The starting design is a helical minibinder of 82 residues, modelled against a toxin from Coriobacteriia, or possibly one domain of it.

Target: MNRVFVHPRVAERHPDLSEADVLEARAGCERWAPRLASNDGVAVGFDARRRFVEMVATRSPDGDWLIYHAMTPPSKKVLAEVRLRGR

Starting design: SKEELIDEVAKISGHSRRDITLLFLLIAANEQGDISKPVSDEALDRGAKKLEEFYEKMKSGEVEPRQGVEDRINDTEEKLLQ

Here is the predicted structure of the unmutated complex.
């Protein structure tokens, strides 16, 4: 499996969502959907504090993922996007 | 216990513990109704009762376990959109 990183901007914009919170939510999620015409993907999951979290990531040519956006709770757009495309 | 229930549902359905934990948390979030807040202990208790009812339906044959879990995840996510 390729590596997953969290952009520092996530915690800067959402101080109550640390890198560890985002990584926990990502590790527990089965629902991952690619965004068409891009290297991006979307997912939802729950962090260790049981918060419902949306995540958006981009995949590098090396196959690593960078989560550059996260928030809680998920937007309706992202939740629908994950449900329709599944994994 | 909740952990034991998760184990049993994972076993009967062929889904990972991770998938069943996600299903459980989705059910609990739907029971709570307000996804802007962390899933409360009360919501976890109500969600556990719902998951146990679902498990009994799988044991009785009313629900096919593998597909039933996939369907329930999708249905619960749809409810959360409403």
């Amino acid at each position: 499996m390729n590596r997953v990183f969290v952009h520092p901007r996530v915690a800067e914009r959402h101080p109550d969502l640390s890198e560890a919170d985002v990584l926990e939510a990502r590790a527990g999620c089965e629902r991952w959907a690619p965004r068409l015409a891009s290297n991006d993907g979307v997912a939802v999951g729950f962090d260790a504090r049981r918060r419902f979290v949306e995540m958006v990531a981009t995949r590098s040519p090396d196959g690593d993922w960078l989560i550059y956006h996260a928030m809680t709770p998920p937007s309706k757009k992202v939740l629908a996007e994950v449900r329709l495309r599944g994994r | 216990s909740k952990e034991e229930l998760i184990d049993e549902v994972a076993k009967i359905s062929g889904h990972s513990r991770r998938d069943i934990t996600l299903l459980f948390l989705l059910i609990a979030a739907n029971e709570q109704g307000d996804i802007s807040k962390p899933v409360s202990d009360e919501a976890l208790d109500r969600g556990a009762k719902k998951l146990e009812e679902f498990y009994e339906k799988m044991k009785s044959g009313e629900v096919e376990p593998r597909q039933g879990v996939e369907d329930r995840i999708n249905d619960t996510e749809e409810k959360l959109l409403q």

All structures and outcomes here are predictions, with no measured affinities behind them.

Binder helix 2 lays L22, L25, L26 and A29 against F46 on a target strand, while binder R18 forms a salt bridge with target E30. In the following loop, I35 rests on target F52 and P73, and V39 makes a backbone hydrogen bond with target R50, which also pairs with D41 of binder helix 3. Helix 4 reaches target R31 and, through L81, target K76, L79 and A80.

Each candidate is compared with the parent sequence, the best design up to that point.

## D19E and A29P

Together, these helix 2 substitutions are computed to be strongly unfavorable. Binder D19 lies against the like-charged target E30, whereas E19 only grazes target R87, and binder R18 loses its salt bridge. P29 still meets target F46 and adds F52, but proline may strain the helix.

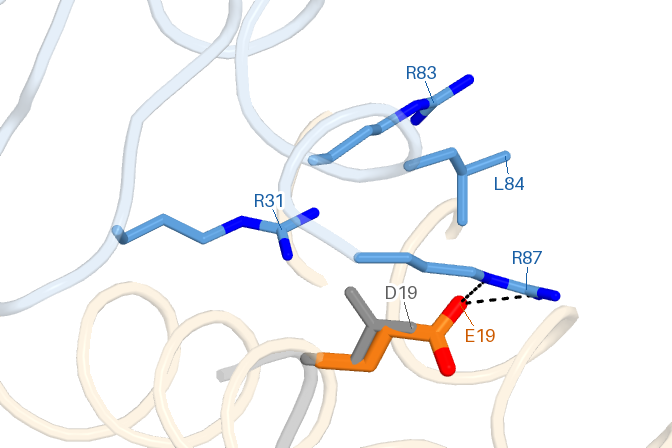
D19E near target R31, R83, L84 and R87, with the old binder laid onto the new pose (old side chain gray, new orange, target blue). Each close-up shows one of several predicted models, with close polar atoms joined by dashes; the description keeps to bonds found in a majority of the models.

## R18Q and L80R

This pair is also computed to be highly unfavorable, and no reliable pose emerges. Glutamine cannot keep the salt bridge from binder R18 to target E30, while L80R adds charge to helix 4 near the nonpolar target F52 and L79. Either could be responsible.

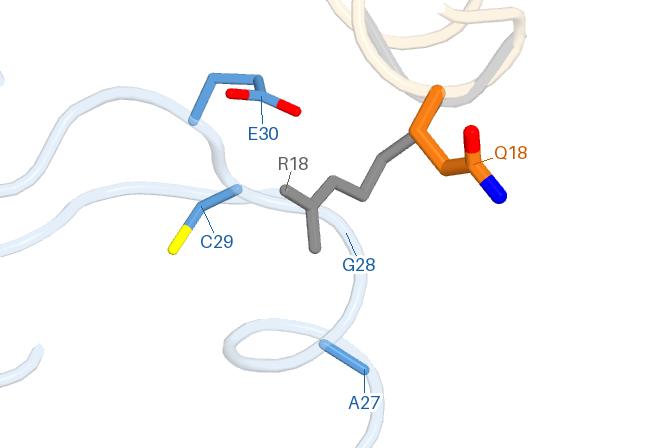
R18Q beside target A27, G28, C29 and E30, with the variant laid onto the earlier pose.

## A29K and Q82I

The prediction for A29K with Q82I is strongly unfavorable, and the binder's placement becomes uncertain. Terminal Q82 hardly meets target K76, so the likelier cause is the long, charged lysine replacing an alanine against target F46.

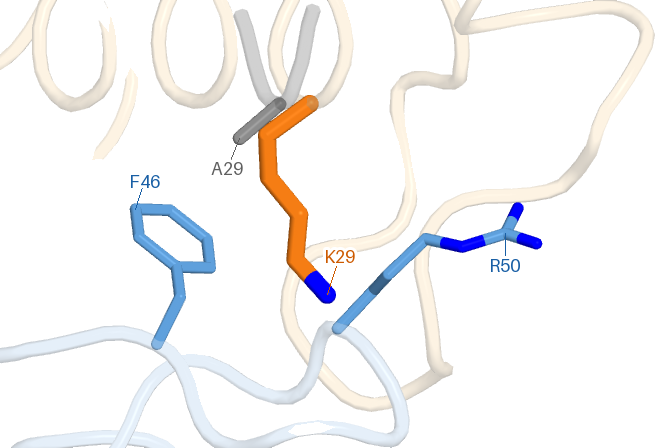
A29K beside target F46 and R50.

## D19Q and V39F

Combining D19Q with V39F is computed to be very unfavorable, with no dependable pose. Glutamine removes a like charge near target E30, which ought to help. Phenylalanine may be too bulky for valine's place against target F46 and R50, though the effects are not separated.

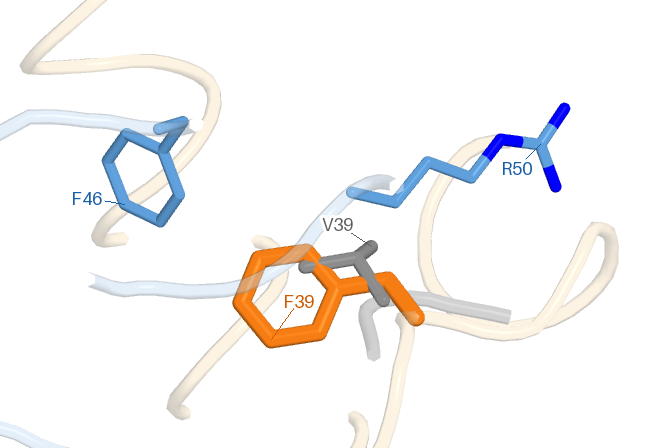
V39F beside target F46 and R50.

## L25H and A29D

L25H with A29D comes out as sharply unfavorable, and the model cannot place the binder with confidence. Both original side chains cover target F46. A polar histidine and a charged aspartate are probably costly to bury against that ring.

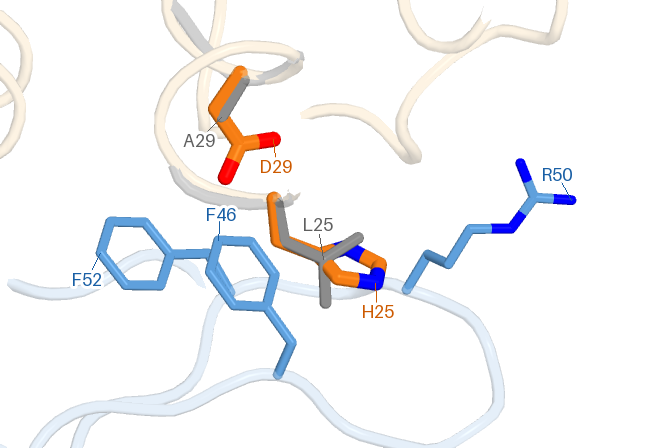
L25H and A29D near target F46, R50 and F52, with the variant laid onto the earlier pose.

## E70I and L81A

These helix 4 substitutions are computed to be favorable, and both enter the parent sequence. Binder position 70 has no steady target contact before or after. A81 keeps target L79 but gives up K76 and A80, while the backbone of binder Q82 gains a hydrogen bond to target K76. The smaller residue may let the helix end settle differently, but the contacts do not clearly explain the gain.

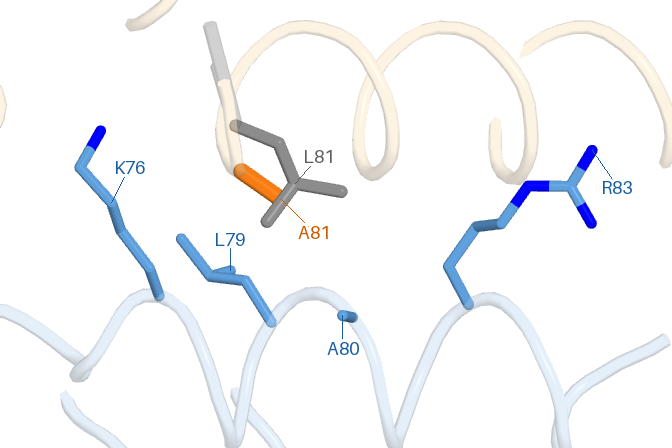
L81A among target K76, L79, A80 and R83.

## I35K and N74D

With I35K and N74D, the computed effect is unfavorable. Binder K35 keeps target P73 and reaches L79, but leaves F52. On helix 4, D74 loses the asparagine's hydrogen bond to target R31 and only brushes R83. Either loss could matter.

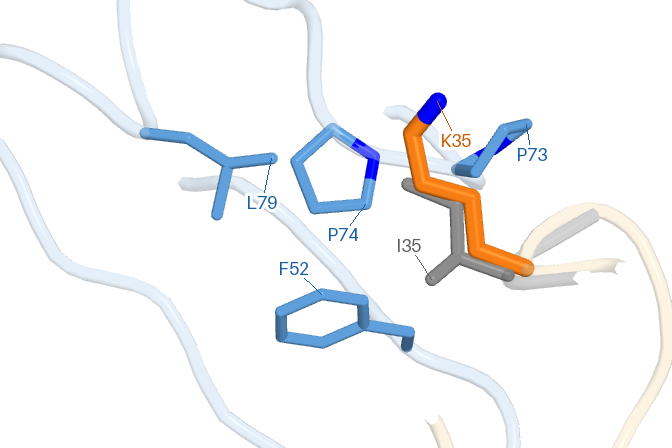
I35K near target F52, P73, P74 and L79.

## L80K

On its own, L80K is computed to be strongly unfavorable. In the current parent sequence, L80 rests on target F52. Lysine only skims target K76 and L79, and binder I35 also loses F52, suggesting that the leucine supports a nonpolar cluster around that ring.

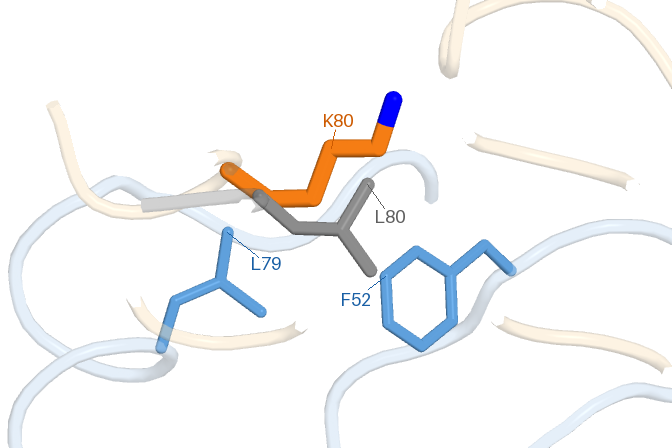
L80K beside target F52 and L79.

## E77L

E77L is computed to be favorable and is carried forward. Binder E77, which began paired with target R31, lies against target R83 in the parent sequence. Leucine meets target V82 instead, plausibly a better match for a nonpolar surface. Binder I70 gains target L84 and binder D19 forms a salt bridge with target R31, although binder R18 loses its hydrogen bond to target A27.

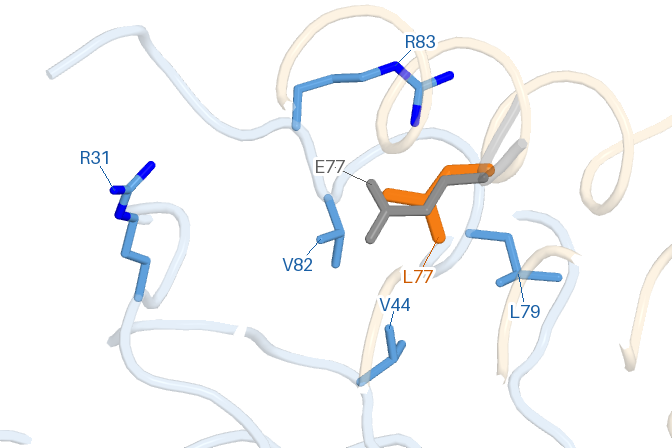
E77L among target R31, V44, L79, V82 and R83.

## L80K alongside L77

Repeated in the updated parent sequence, L80K is again computed to be highly unfavorable. Contact with target F52 once more gives way to glancing contact with K76 and L79, so binder L77 apparently cannot compensate.

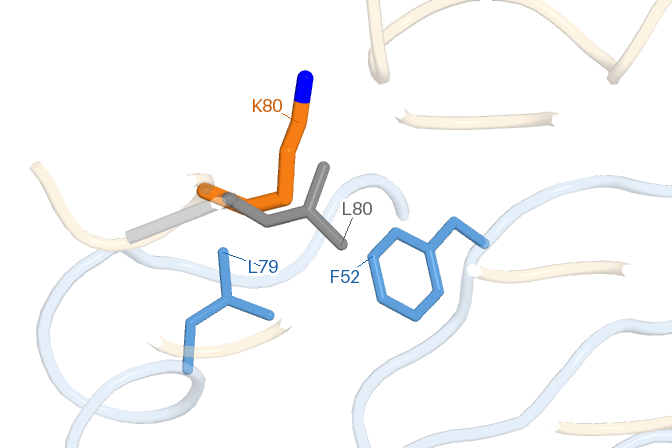
L80K near target F52 and L79.

## I35A and V39M

The calculation rates these loop substitutions unfavorable. Binder A35 keeps target P73 but no longer reaches F52. M39 retains the packing on target F46 and R50 and the backbone pairing with R50, but loses a further hydrogen bond to that residue. Both changes may contribute.

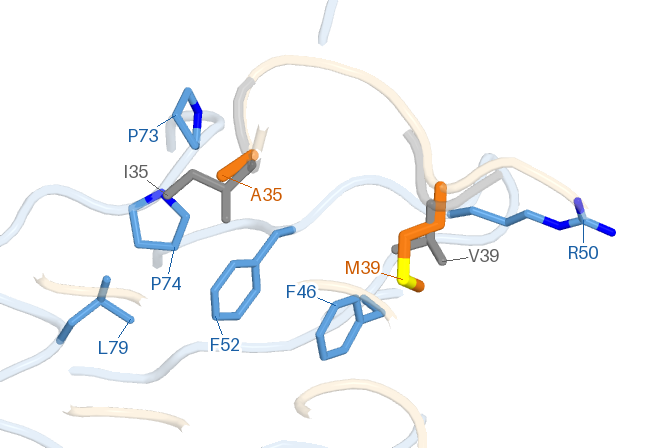
V39M and I35A with target F46, R50, F52 and P73.

## L26V

L26V is computed to be neutral and is not kept. The shorter helix 2 side chain holds target F46 but loses F52, while binder L77 gains target V44. Reaching F52 from this position appears dispensable.

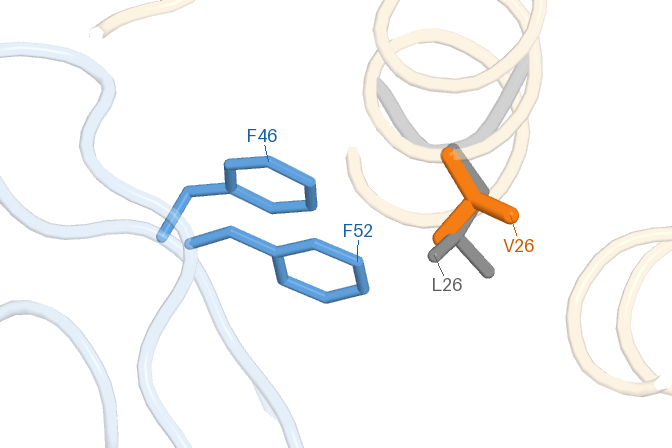
L26V beside target F46 and F52.

## Q82R

Q82R leaves the prediction essentially unchanged, and the parent sequence stands. Both terminal residues bond to target K76 through their backbone, which probably explains why the side chain matters little.

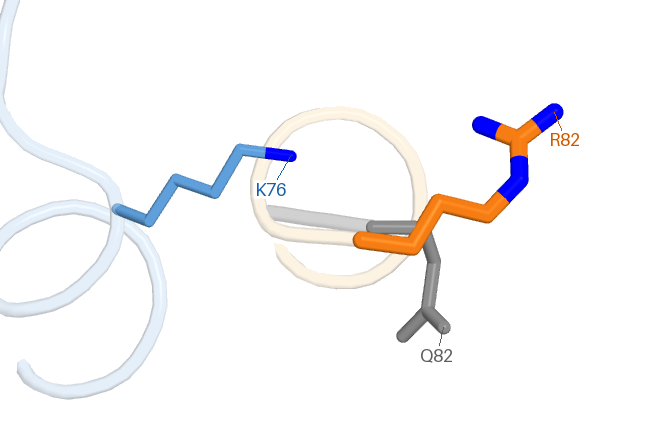
Q82R beside target K76.

## L22Y and I35V

This candidate is computed to be neutral, and neither substitution is retained. Binder Y22 trades the leucine's contact with target F46 for C29, E30 and V44, including a hydrogen bond to the V44 backbone. Binder V35 preserves contact with target F52 and P73. Losses elsewhere, including a hydrogen bond from binder S16 to target E30, may offset the gains.

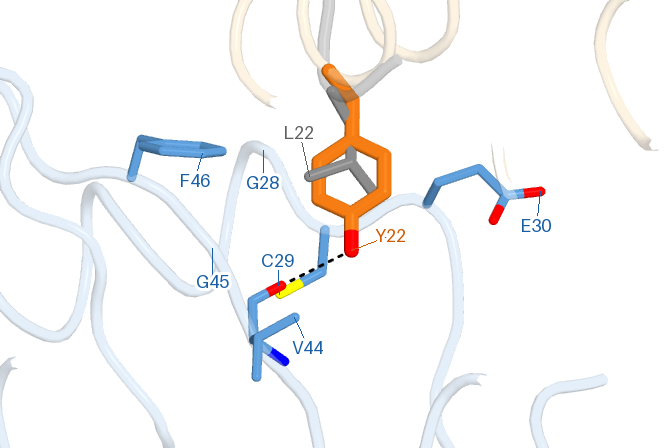
L22Y near target C29, E30, V44 and F46.

## R66S

No appreciable change is computed for R66S, so the arginine stays. On helix 4, R66 lies against target R87 and bonds to its backbone, but also sits near the like-charged target R31. Serine has no steady contact, perhaps shedding attraction and repulsion in similar measure.

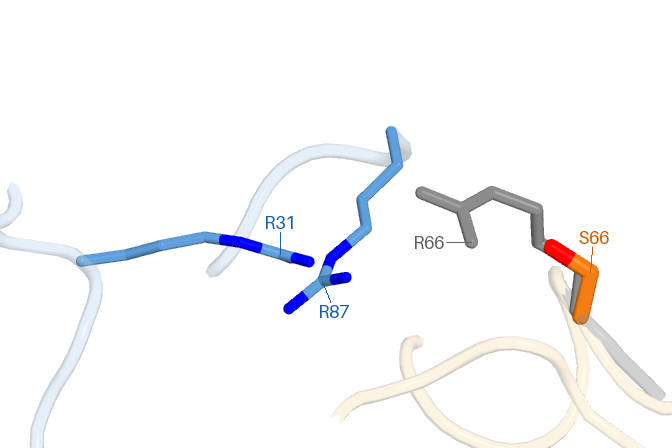
R66S near target R31 and R87.

## S1D and D19M

S1D with D19M is computed to be favorable, and both are adopted. Binder position 1 makes no steady target contact in either form. M19 gives up the aspartate's salt bridge with target R31, but removes the like charge beside E30 and lies against target E30, R31 and L84. Binder R18 regains its bond to target A27, and binder E64 pairs with target R87. Methionine is the likelier contributor, though it is not tested alone.

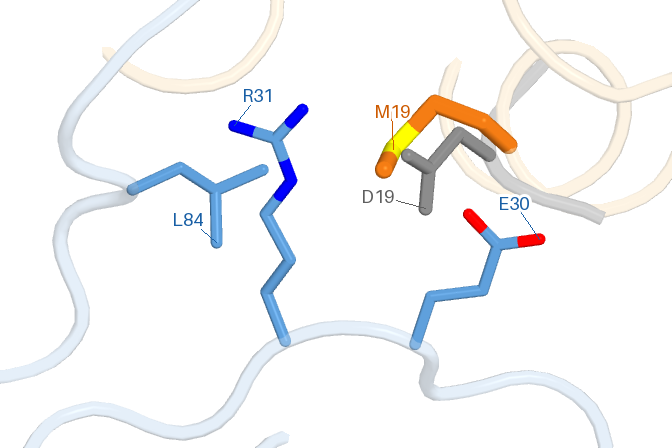
D19M among target E30, R31 and L84.

## V39G and D41Y

The computed outcome for V39G with D41Y is unfavorable, and the parent sequence is kept. Glycine loses valine's packing on target F46 and R50 and its hydrogen bonds to R50, perhaps because the loop becomes more flexible. Tyrosine forfeits the salt bridge from binder D41 to target R50 and finds no steady partner.

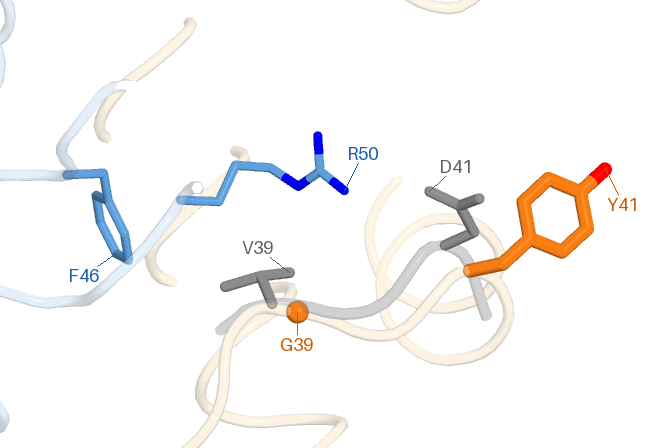
V39G and D41Y near target F46 and R50.

## The resulting design

The best design carries S1D, D19M, E70I, E77L and L81A, and is computed to be far more favorable than the start, with a confidently predicted interface.

Final design: DKEELIDEVAKISGHSRRMITLLFLLIAANEQGDISKPVSDEALDRGAKKLEEFYEKMKSGEVEPRQGVIDRINDTLEKLAQ

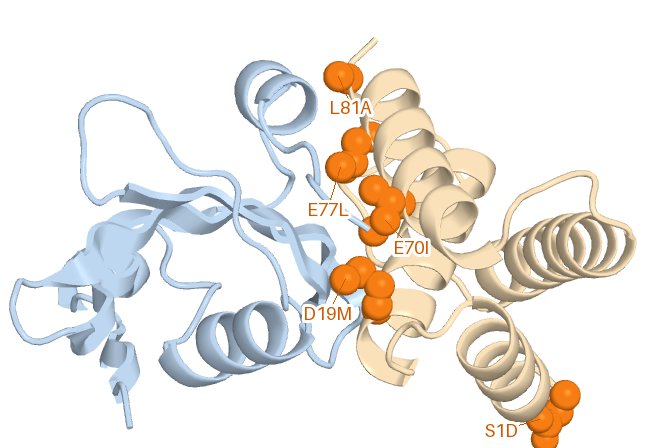
The whole final complex, with the target pale blue, the binder pale orange and side chains that differ from the start as orange spheres.

The predictions favor nonpolar cover over target F46 and F52, supplied by binder L22, L25, L26, A29, I35, V39 and L80. The case for leucine at 80 is clearest, since lysine alone is strongly unfavorable there. Valine is tolerated at 26, as is tyrosine at 22 together with valine at 35. Around this core, the favored designs keep binder R18 paired with target E30, and both binder D41 and the V39 backbone engaged with target R50.

Along target L79 to R87, the predictions prefer nonpolar partners: leucine at binder position 77 and, on the evidence of paired substitutions, methionine at 19, isoleucine at 70 and alanine at 81. They argue against positive charge at binder position 80. Less certainly, because each comes with another change, they also disfavor proline or charge at 29, histidine at 25, lysine or alanine at 35, and replacing V39 with glycine or a larger side chain.